# Reading a minibinder's interface with a TetR-like protein

The starting design is a 64-residue minibinder made of two helices joined by a long loop. All three segments lie against a largely helical surface of the target, a TetR-like C-terminal domain-containing protein from Actinomyces oris. Every structure here is a prediction, and every effect on binding is computed from the modelled interface rather than measured.

Target sequence: MSDLVRGVSVRAVDELADRLAASVMGLAGPDALRALADAYRGFAHAHPGLYPMTQVPAEASDGSLSPLRSSAAQRTVAIVTAALGGYRIPEDRIIDAMRMTRASLHGFVDIEVHGGFAMNAPIDVSFATLVDSLDAALVALGEQ

Starting binder: SLREIRARYISKAIEDFFEKNREPKAKPPAGPPFDPEALSEELLKELLRYIRRAYDEAEKEAAS

Here is the predicted structure of the unmutated complex.
């Protein structure tokens, strides 16, 4: 992995983290989740070339890690955890909640920025439905 | 506003968490792309505790 690609990847993750923080910080519950989802989607649309770089694996083939990339990713995790902090998710379910949230947003956004939604149905309505479903699922996790 | 108070307490909690858990080693747990895998399970649970305390403290300040 070239130093240029690694450097772009760090900048991409830092930029995403800044955007998420600006949108989410201080909000709670469904308001925080909506702000998080909108900022995540907004970043991918504004920076379609950088968004894939936020998904590049951190490990090189030689086992080396980029400390700057790991730090940027950890900051993003902290911001997402703060956004979900208003849900009553049990500690032993937090990883599942985080994976569900990331997989849902990434899957939608990745398909969208690569032109995968070709049917006439409004994409914004589908995204709102995804976010509403995530909220309901996070509430359900907090009820356990 | 409650949002501004909450933002202050949560931002402080995140800073405190990373200061306490600053790793002296060059190798954190293998970091996948943007996702919860960037922290160990134990660190993620600890971070959640810090965040929740911040939520509680913000509510106390807003109510006073």

The binder's first helix rests on target Met25, with its Arg3 and Arg6 hydrogen-bonding to the nearby target backbone. In the loop, Phe34 sits among target Leu20, Tyr40, Thr76 and Val80, while Asp35 and Glu37 pair with target Arg102 and Arg99. The second helix lays Leu44, Leu47, Leu48 and Ile51 across a mostly nonpolar patch that includes target Ala78, Thr81, Ala82 and Ile94.

Each trial makes one or more replacements in the parent, the best design so far, and is compared with it.

## The second helix and the loop leading into it

What does Arg49Lys do in the second helix? Predicted binding stays about the same, and the parent is kept. Arg49 forms a salt bridge with target Glu91, whereas the shorter lysine hardly reaches it. That particular ion pair seems to contribute little.

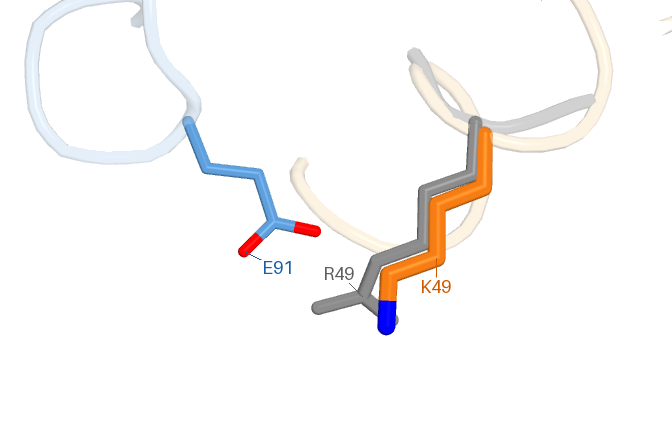
Arg49Lys beside target Glu91, with the old side chain gray, the new one orange and the target blue. Only one of the repeated predictions is pictured each time, with dashes for its possible hydrogen bonds; the text counts only contacts that most of the models share.

Does Ala38Gln, in the loop, make a difference? The complex is predicted to be about as stable as before, so alanine stays. Glutamine keeps the contact with target Ala73 and the backbone hydrogen bond to Gln74, while shifting its packing from Gln74 to Val77. It looks like an even exchange.

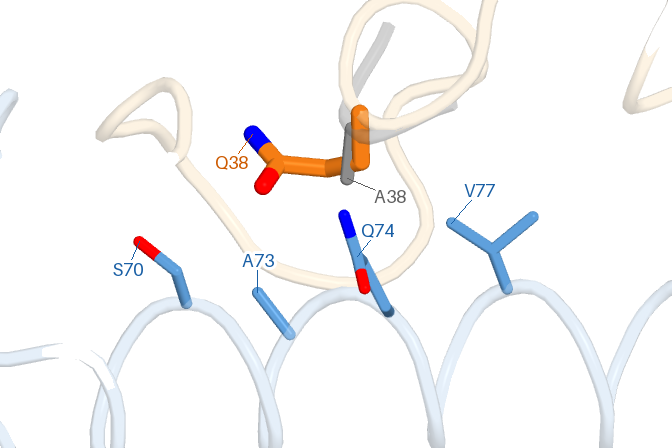
Ala38Gln with target Ser70, Ala73, Gln74 and Val77.

And Pro33Ala, further back in the loop? This is a far better predicted binder and becomes the parent. Proline only grazes the target, but alanine rests against target Val13, and its backbone hydrogen-bonds to the Thr54 backbone and to Arg102. Next door, binder Phe34 gains a backbone hydrogen bond to target Thr76.

Proline has no amide hydrogen to donate, and its ring restricts the chain. Removing it plausibly lets this stretch of backbone settle in and pair with the target.

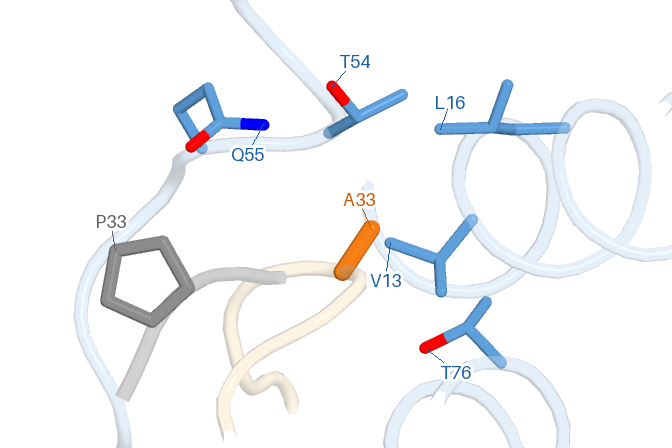
Pro33Ala, with the old binder laid onto the new pose, near target Val13, Thr54 and Thr76.

How does Pro36Leu + Leu44Ile + Tyr55Leu, spanning loop and second helix, fare? It is predicted to destabilize the complex and is dropped. Leu36 and Ile44 both touch more of the target, including Val77. Leu55, however, retains only target Ala28, giving up tyrosine's hydrogen bonds to the backbone of Ala82 and Gly86. Losing that polar anchor may outweigh the added packing, though the trial cannot separate the three replacements.

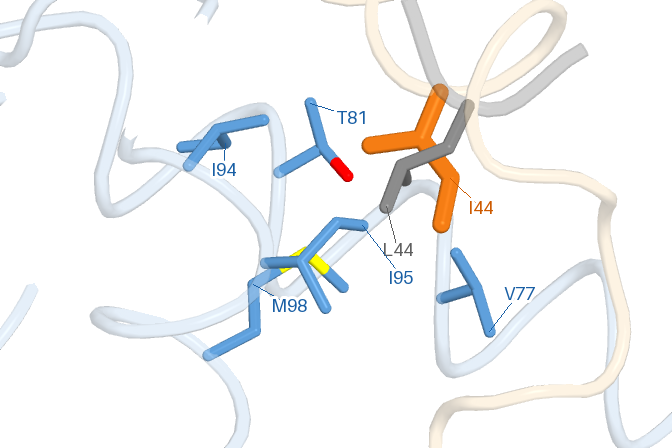
Leu44Ile among target Val77, Thr81, Ile94, Ile95 and Met98.

What follows from Ala30Gly + Pro32Ala + Asp56Glu? There is no appreciable change in predicted binding, and the parent stands. In the loop, Gly30 has no stable contact and Ala32 keeps only target Gln55, but binder Gly31 gains a backbone hydrogen bond to target Arg69, and binder Asp35 a salt bridge to target Arg102. Losses and gains may cancel. Position 56, in the second helix, makes no lasting contact with either acid.

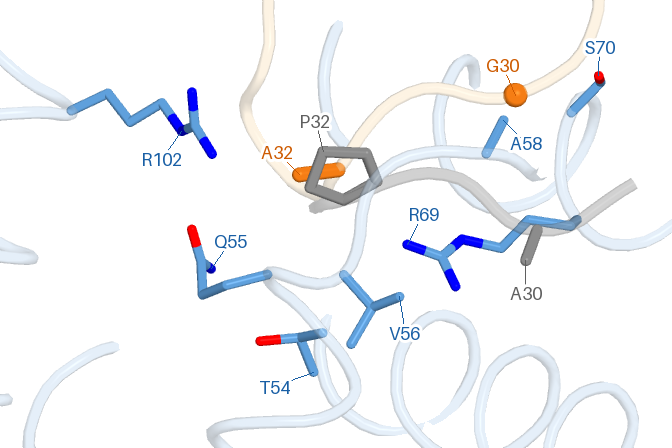
Pro32Ala and Ala30Gly near target Gln55, Ala58, Arg69 and Ser70.

## The face of the second helix

Suppose the only replacement is Leu48Tyr: what happens? The result is a poorer predicted binder, and the parent keeps leucine. Tyrosine preserves the contacts with target Thr81, Glu91 and Ile94, and adds packing and a hydrogen bond at Ile89, so the local contacts do not explain the decline. The cost may lie in the loop, where binder Ala33 loses its hydrogen bond to target Arg102.

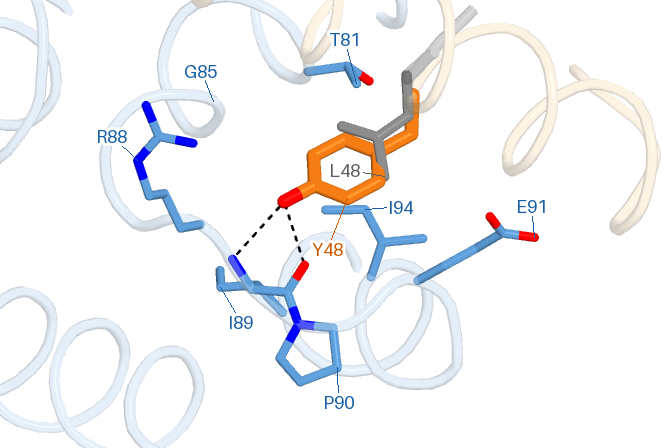
Leu48Tyr with target Thr81, Ile89, Glu91 and Ile94.

What about Ile10Val + Lys45Arg + Leu47Ile, spread over both helices? Together they are predicted to destabilize the complex severely, and they are discarded. Val10 still meets target Met25, and Arg45 still meets target Glu91. Ile47 holds target Ala78 and Thr81 but loses Val77. Branching next to the backbone may fit poorly at position 47, yet the contact changes are modest for so large a drop, and no replacement can be singled out.

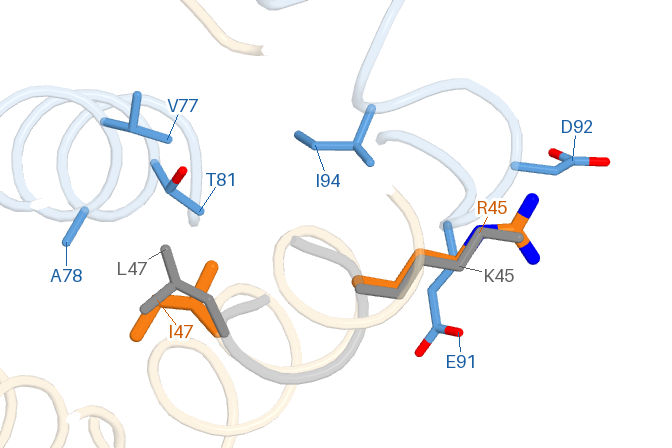
Leu47Ile and Lys45Arg near target Val77, Ala78, Thr81 and Glu91.

Where does Pro28Ser + Leu39Tyr + Leu48Tyr land? It is predicted to stabilize the complex, and all three replacements pass into the new parent. In the loop, Ser28 has no stable contact, where proline had only glancing ones. Tyr39 keeps leucine's contact with target Gln74, hydrogen-bonds to that residue's backbone, and reaches target Leu65 and Val77. Tyr48 again bonds to the backbone of target Ile89.

Because Leu48Tyr alone is unfavorable in the same parent, the gain presumably depends on one or both loop replacements, perhaps in combination with it.

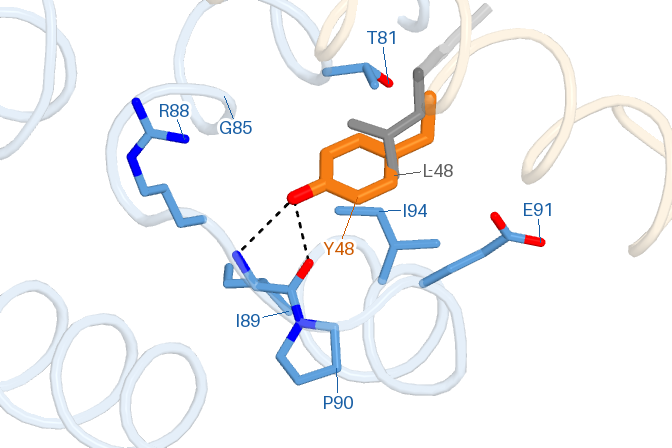
Leu48Tyr beside target Thr81, Gly85, Ile89 and Ile94.

What does Lys45Arg do alone? It leaves predicted binding essentially unchanged and is not kept. Both long, positive side chains lie against target Glu91. This suggests that the earlier drop with Arg45 owes more to Ile10Val or Leu47Ile, although the parent now differs.

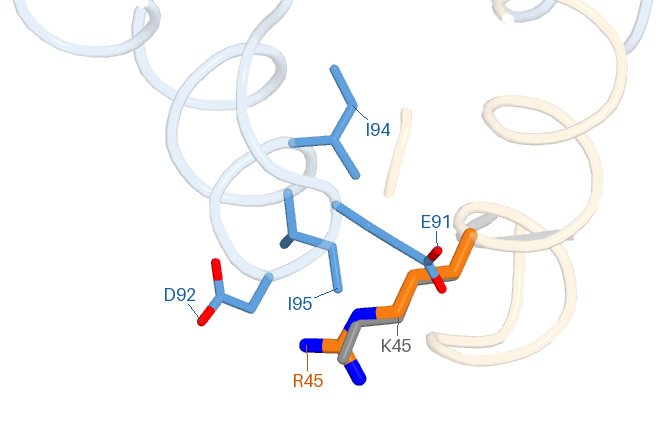
Lys45Arg with target Glu91, Asp92, Ile94 and Ile95.

And Lys45His at the same site? The variant is neither a better nor a poorer predicted binder, so lysine remains. Histidine touches target Ile95 as well as Glu91. Since histidine is mostly uncharged at neutral pH, a positive charge appears dispensable here.

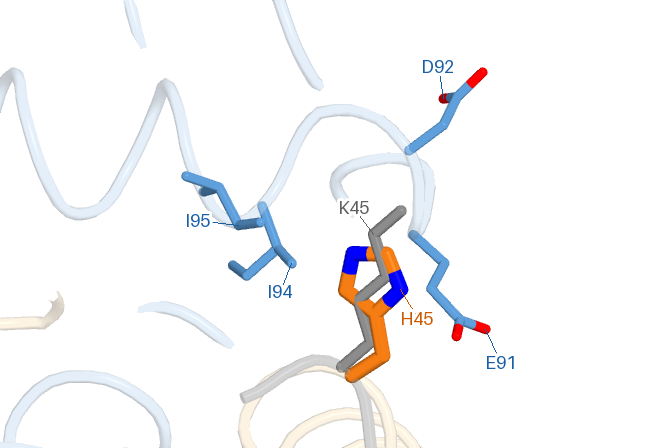
Lys45His with target Glu91, Asp92, Ile94 and Ile95.

## The end of the first helix and the loop

What comes of three aromatic replacements, Glu23Tyr + Pro32Phe + Glu59Trp? They make a poorer predicted binder and are set aside. Tyr23, in the first helix, picks up target Ser71. Phe32, in the loop, trades target Ala58 for Arg102, while Trp59, in the second helix, finds no consistent partner. The large rings seem to gain little new packing, but the contacts reveal no clear cause for the loss.

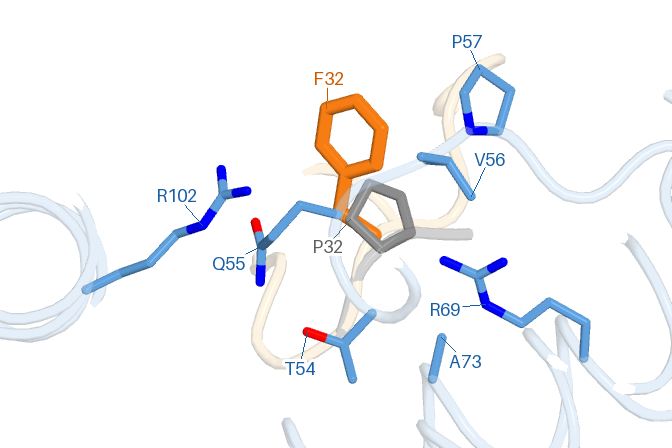
Pro32Phe near target Gln55, Val56, Pro57 and Arg102.

How does the design respond to Lys25Leu, at the end of the first helix? It becomes a better predicted binder, and the replacement is carried forward. Lysine merely brushes target Pro67, whereas leucine lies against target Gln74 and hydrogen-bonds to it through its own backbone.

The neighboring loop also engages: binder Ser28 gains a backbone hydrogen bond to target Ser70, and binder Ala30 meets target Ala58 and Arg69. The benefit may come from seating this whole segment more closely.

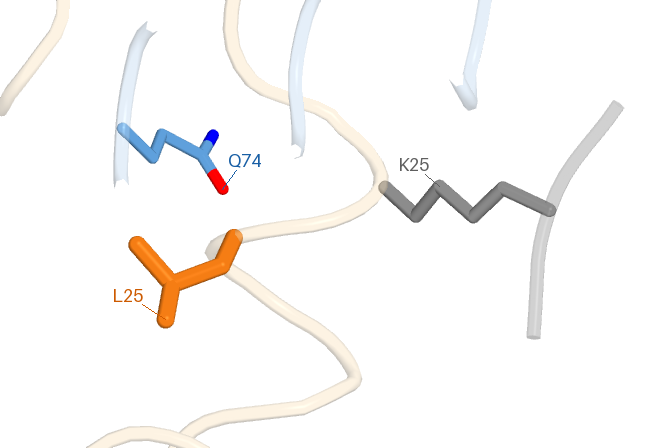
Lys25Leu beside target Gln74, with the old binder laid onto the new pose.

What should we expect of Leu25Ser + Ala33Met + Glu41Trp? This set is predicted to destabilize the complex greatly, and the parent is retained. Ser25 keeps the backbone hydrogen bond to target Gln74 but loses the packing. Met33 reaches further, to target Leu16, Tyr40 and Tyr51, and Trp41, in the second helix, adds target Asp92 and Ile94. Meanwhile, binder Ser28 and Ala30 lose their hydrogen bonds to target Ser70. A loosened loop could explain the result, whichever replacement causes it.

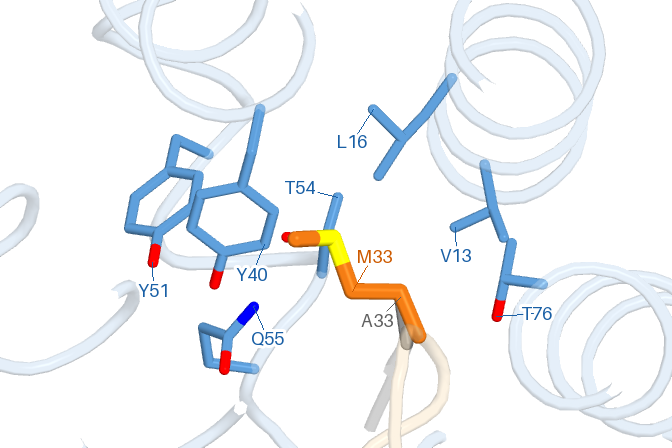
Ala33Met among target Val13, Leu16, Tyr40, Tyr51 and Thr54.

What is the effect of Gly31Gln + Glu37Tyr + Leu47Ala? A much poorer predicted binder results, and nothing is kept. Gln31 lacks glycine's backbone hydrogen bond to target Arg69. Tyr37 exchanges the salt bridge with target Arg99 for a hydrogen bond and packing. Ala47 no longer reaches target Ala78 and Thr81. Any of these could matter, although both trials that alter Leu47 fare very poorly.

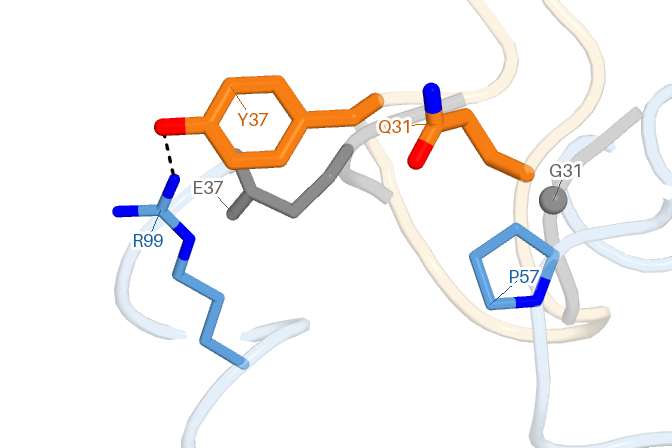
Glu37Tyr and Gly31Gln with target Pro57 and Arg99.

## Position 48 and the middle of the loop

Does Tyr48Trp shift the balance? Predicted stability is about level, and tyrosine stays. Tryptophan also hydrogen-bonds to the backbone of target Ile89 and extends to Leu84 and Gly85. However, binder Ile51 and Arg52 lose their packing against target Thr81 and Gly85, respectively, so the larger ring may simply take over surface from its neighbors.

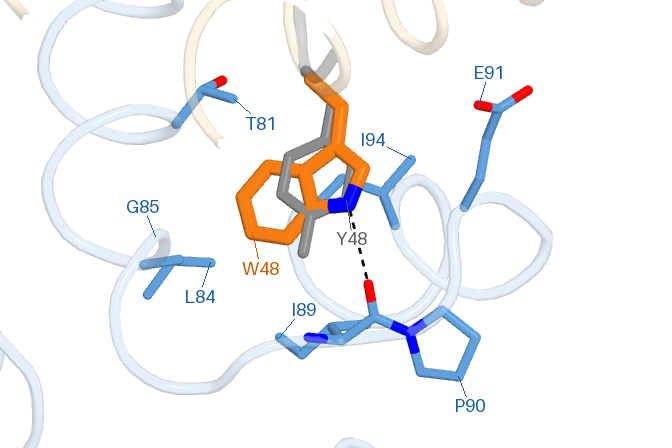
Tyr48Trp among target Thr81, Leu84, Gly85, Ile89 and Ile94.

How about Ala33Thr + Pro36Gln + Arg52Tyr? The combination is predicted to destabilize the complex strongly and is dropped. Thr33 keeps the backbone pairing with target Thr54, but Gln36 loses proline's contacts with target Arg99 and Arg102. In the second helix, Tyr52 gives up arginine's hydrogen bond to target Gly85 and bonds through its backbone to target Arg88.

Removing a positive charge near that target arginine might be expected to help. Yet binder Ser28, Ala30 and Gly31 all lose backbone hydrogen bonds to target Ser70 or Arg69, which again suggests a disturbed loop.

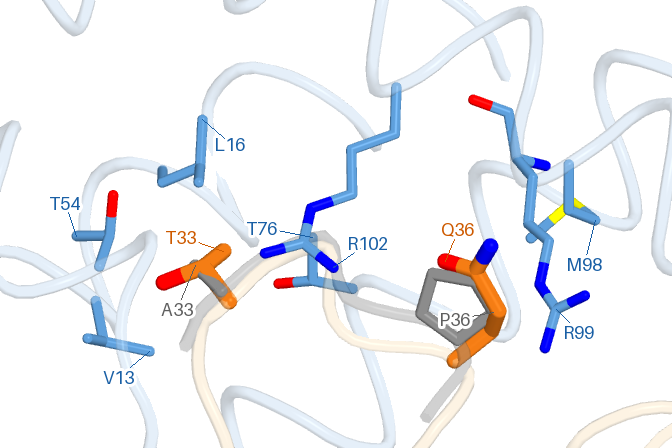
Ala33Thr and Pro36Gln near target Leu16, Thr54, Met98, Arg99 and Arg102.

What does Ala33Leu do by itself? It gives a comparable predicted binder, so alanine is retained. Leucine preserves the backbone pairing with target Thr54 and adds contacts with target Ala72 and Ala73, while binder Ala30 and Gly31 lose hydrogen bonds. There is evidently room for a larger side chain, so size alone is unlikely to explain the trials containing Met33 or Thr33.

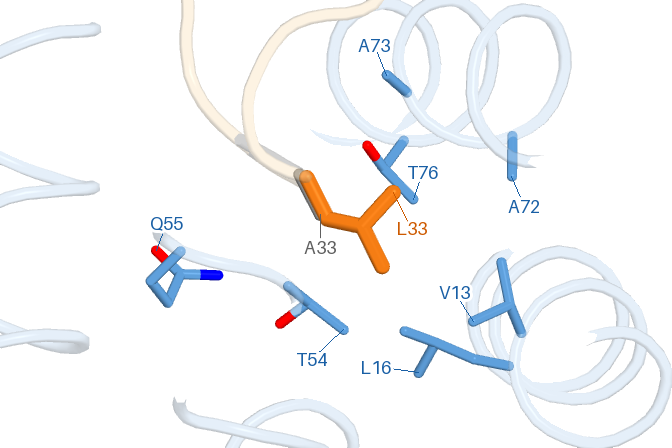
Ala33Leu with target Val13, Thr54, Gln55, Ala72 and Ala73.

And Ala33Asn? This one is predicted to destabilize the complex and is not adopted. Asparagine touches target Leu16 and hydrogen-bonds to Thr54, but the backbone-to-backbone pairing and the contact with target Val13 disappear. Binder Phe34 also loses its hydrogen bond to target Thr76. Since leucine is similar in size, the likely difficulty is a polar amide that shifts the backbone in a largely nonpolar site.

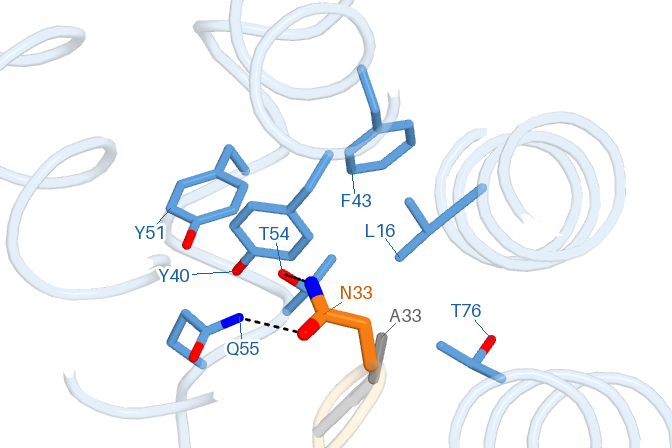
Ala33Asn near target Leu16, Tyr40, Thr54 and Thr76.

What happens when Tyr39Leu restores the starting residue? Predicted binding hardly moves, and the parent keeps tyrosine. Leucine covers target Gln74 and Val77 without the hydrogen bond to the Gln74 backbone, so that bond seems unnecessary in this parent. This raises the possibility that Pro28Ser matters in the earlier triple replacement, but no trial isolates it.

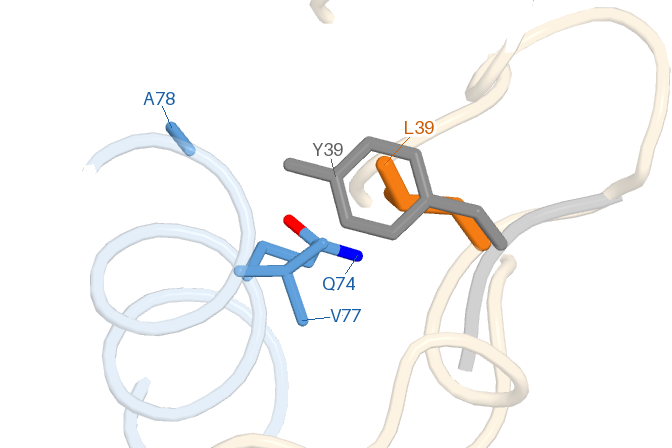
Tyr39Leu with target Gln74, Val77 and Ala78.

## The interface as a whole

The best design overall carries Lys25Leu + Pro28Ser + Pro33Ala + Leu39Tyr + Leu48Tyr. It is a far better predicted binder than the start, and its interface is modelled with confidence.

Final binder: SLREIRARYISKAIEDFFEKNREPLAKSPAGPAFDPEAYSEELLKELYRYIRRAYDEAEKEAAS

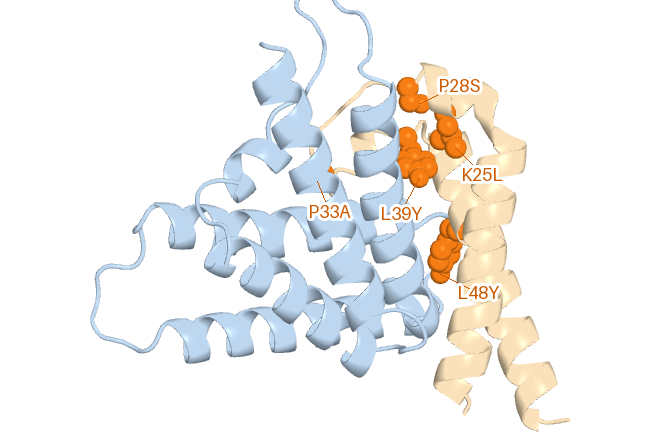
The final complex, with the target pale blue, the binder pale orange and side chains that differ from the start as orange spheres.

What, then, does this target want from a binder? Above all, the predictions favor a loop whose backbone can hydrogen-bond along target Thr54, Arg69, Ser70 and Thr76. At binder position 33, that means alanine or leucine, avoiding proline and asparagine. Leucine is favored over lysine at position 25, against target Gln74. Binder Phe34 fills a hydrophobic site, and Pro36 and Glu37 engage target Arg99, though none of these three is tested alone.

On the helices, the predictions favor keeping Ile10 and Leu47 for nonpolar packing, and Arg52 and Tyr55 for hydrogen bonds to the target backbone, with the caution that this evidence comes from combined replacements. Position 39 accepts leucine or tyrosine, and positions 45 and 49 tolerate the alternatives tried. Tyrosine and tryptophan perform alike at position 48, but tyrosine improves on leucine only alongside loop changes. Added bulk deserves caution wherever it costs the loop its hydrogen bonds, because wider side-chain contact often comes with no gain in predicted binding.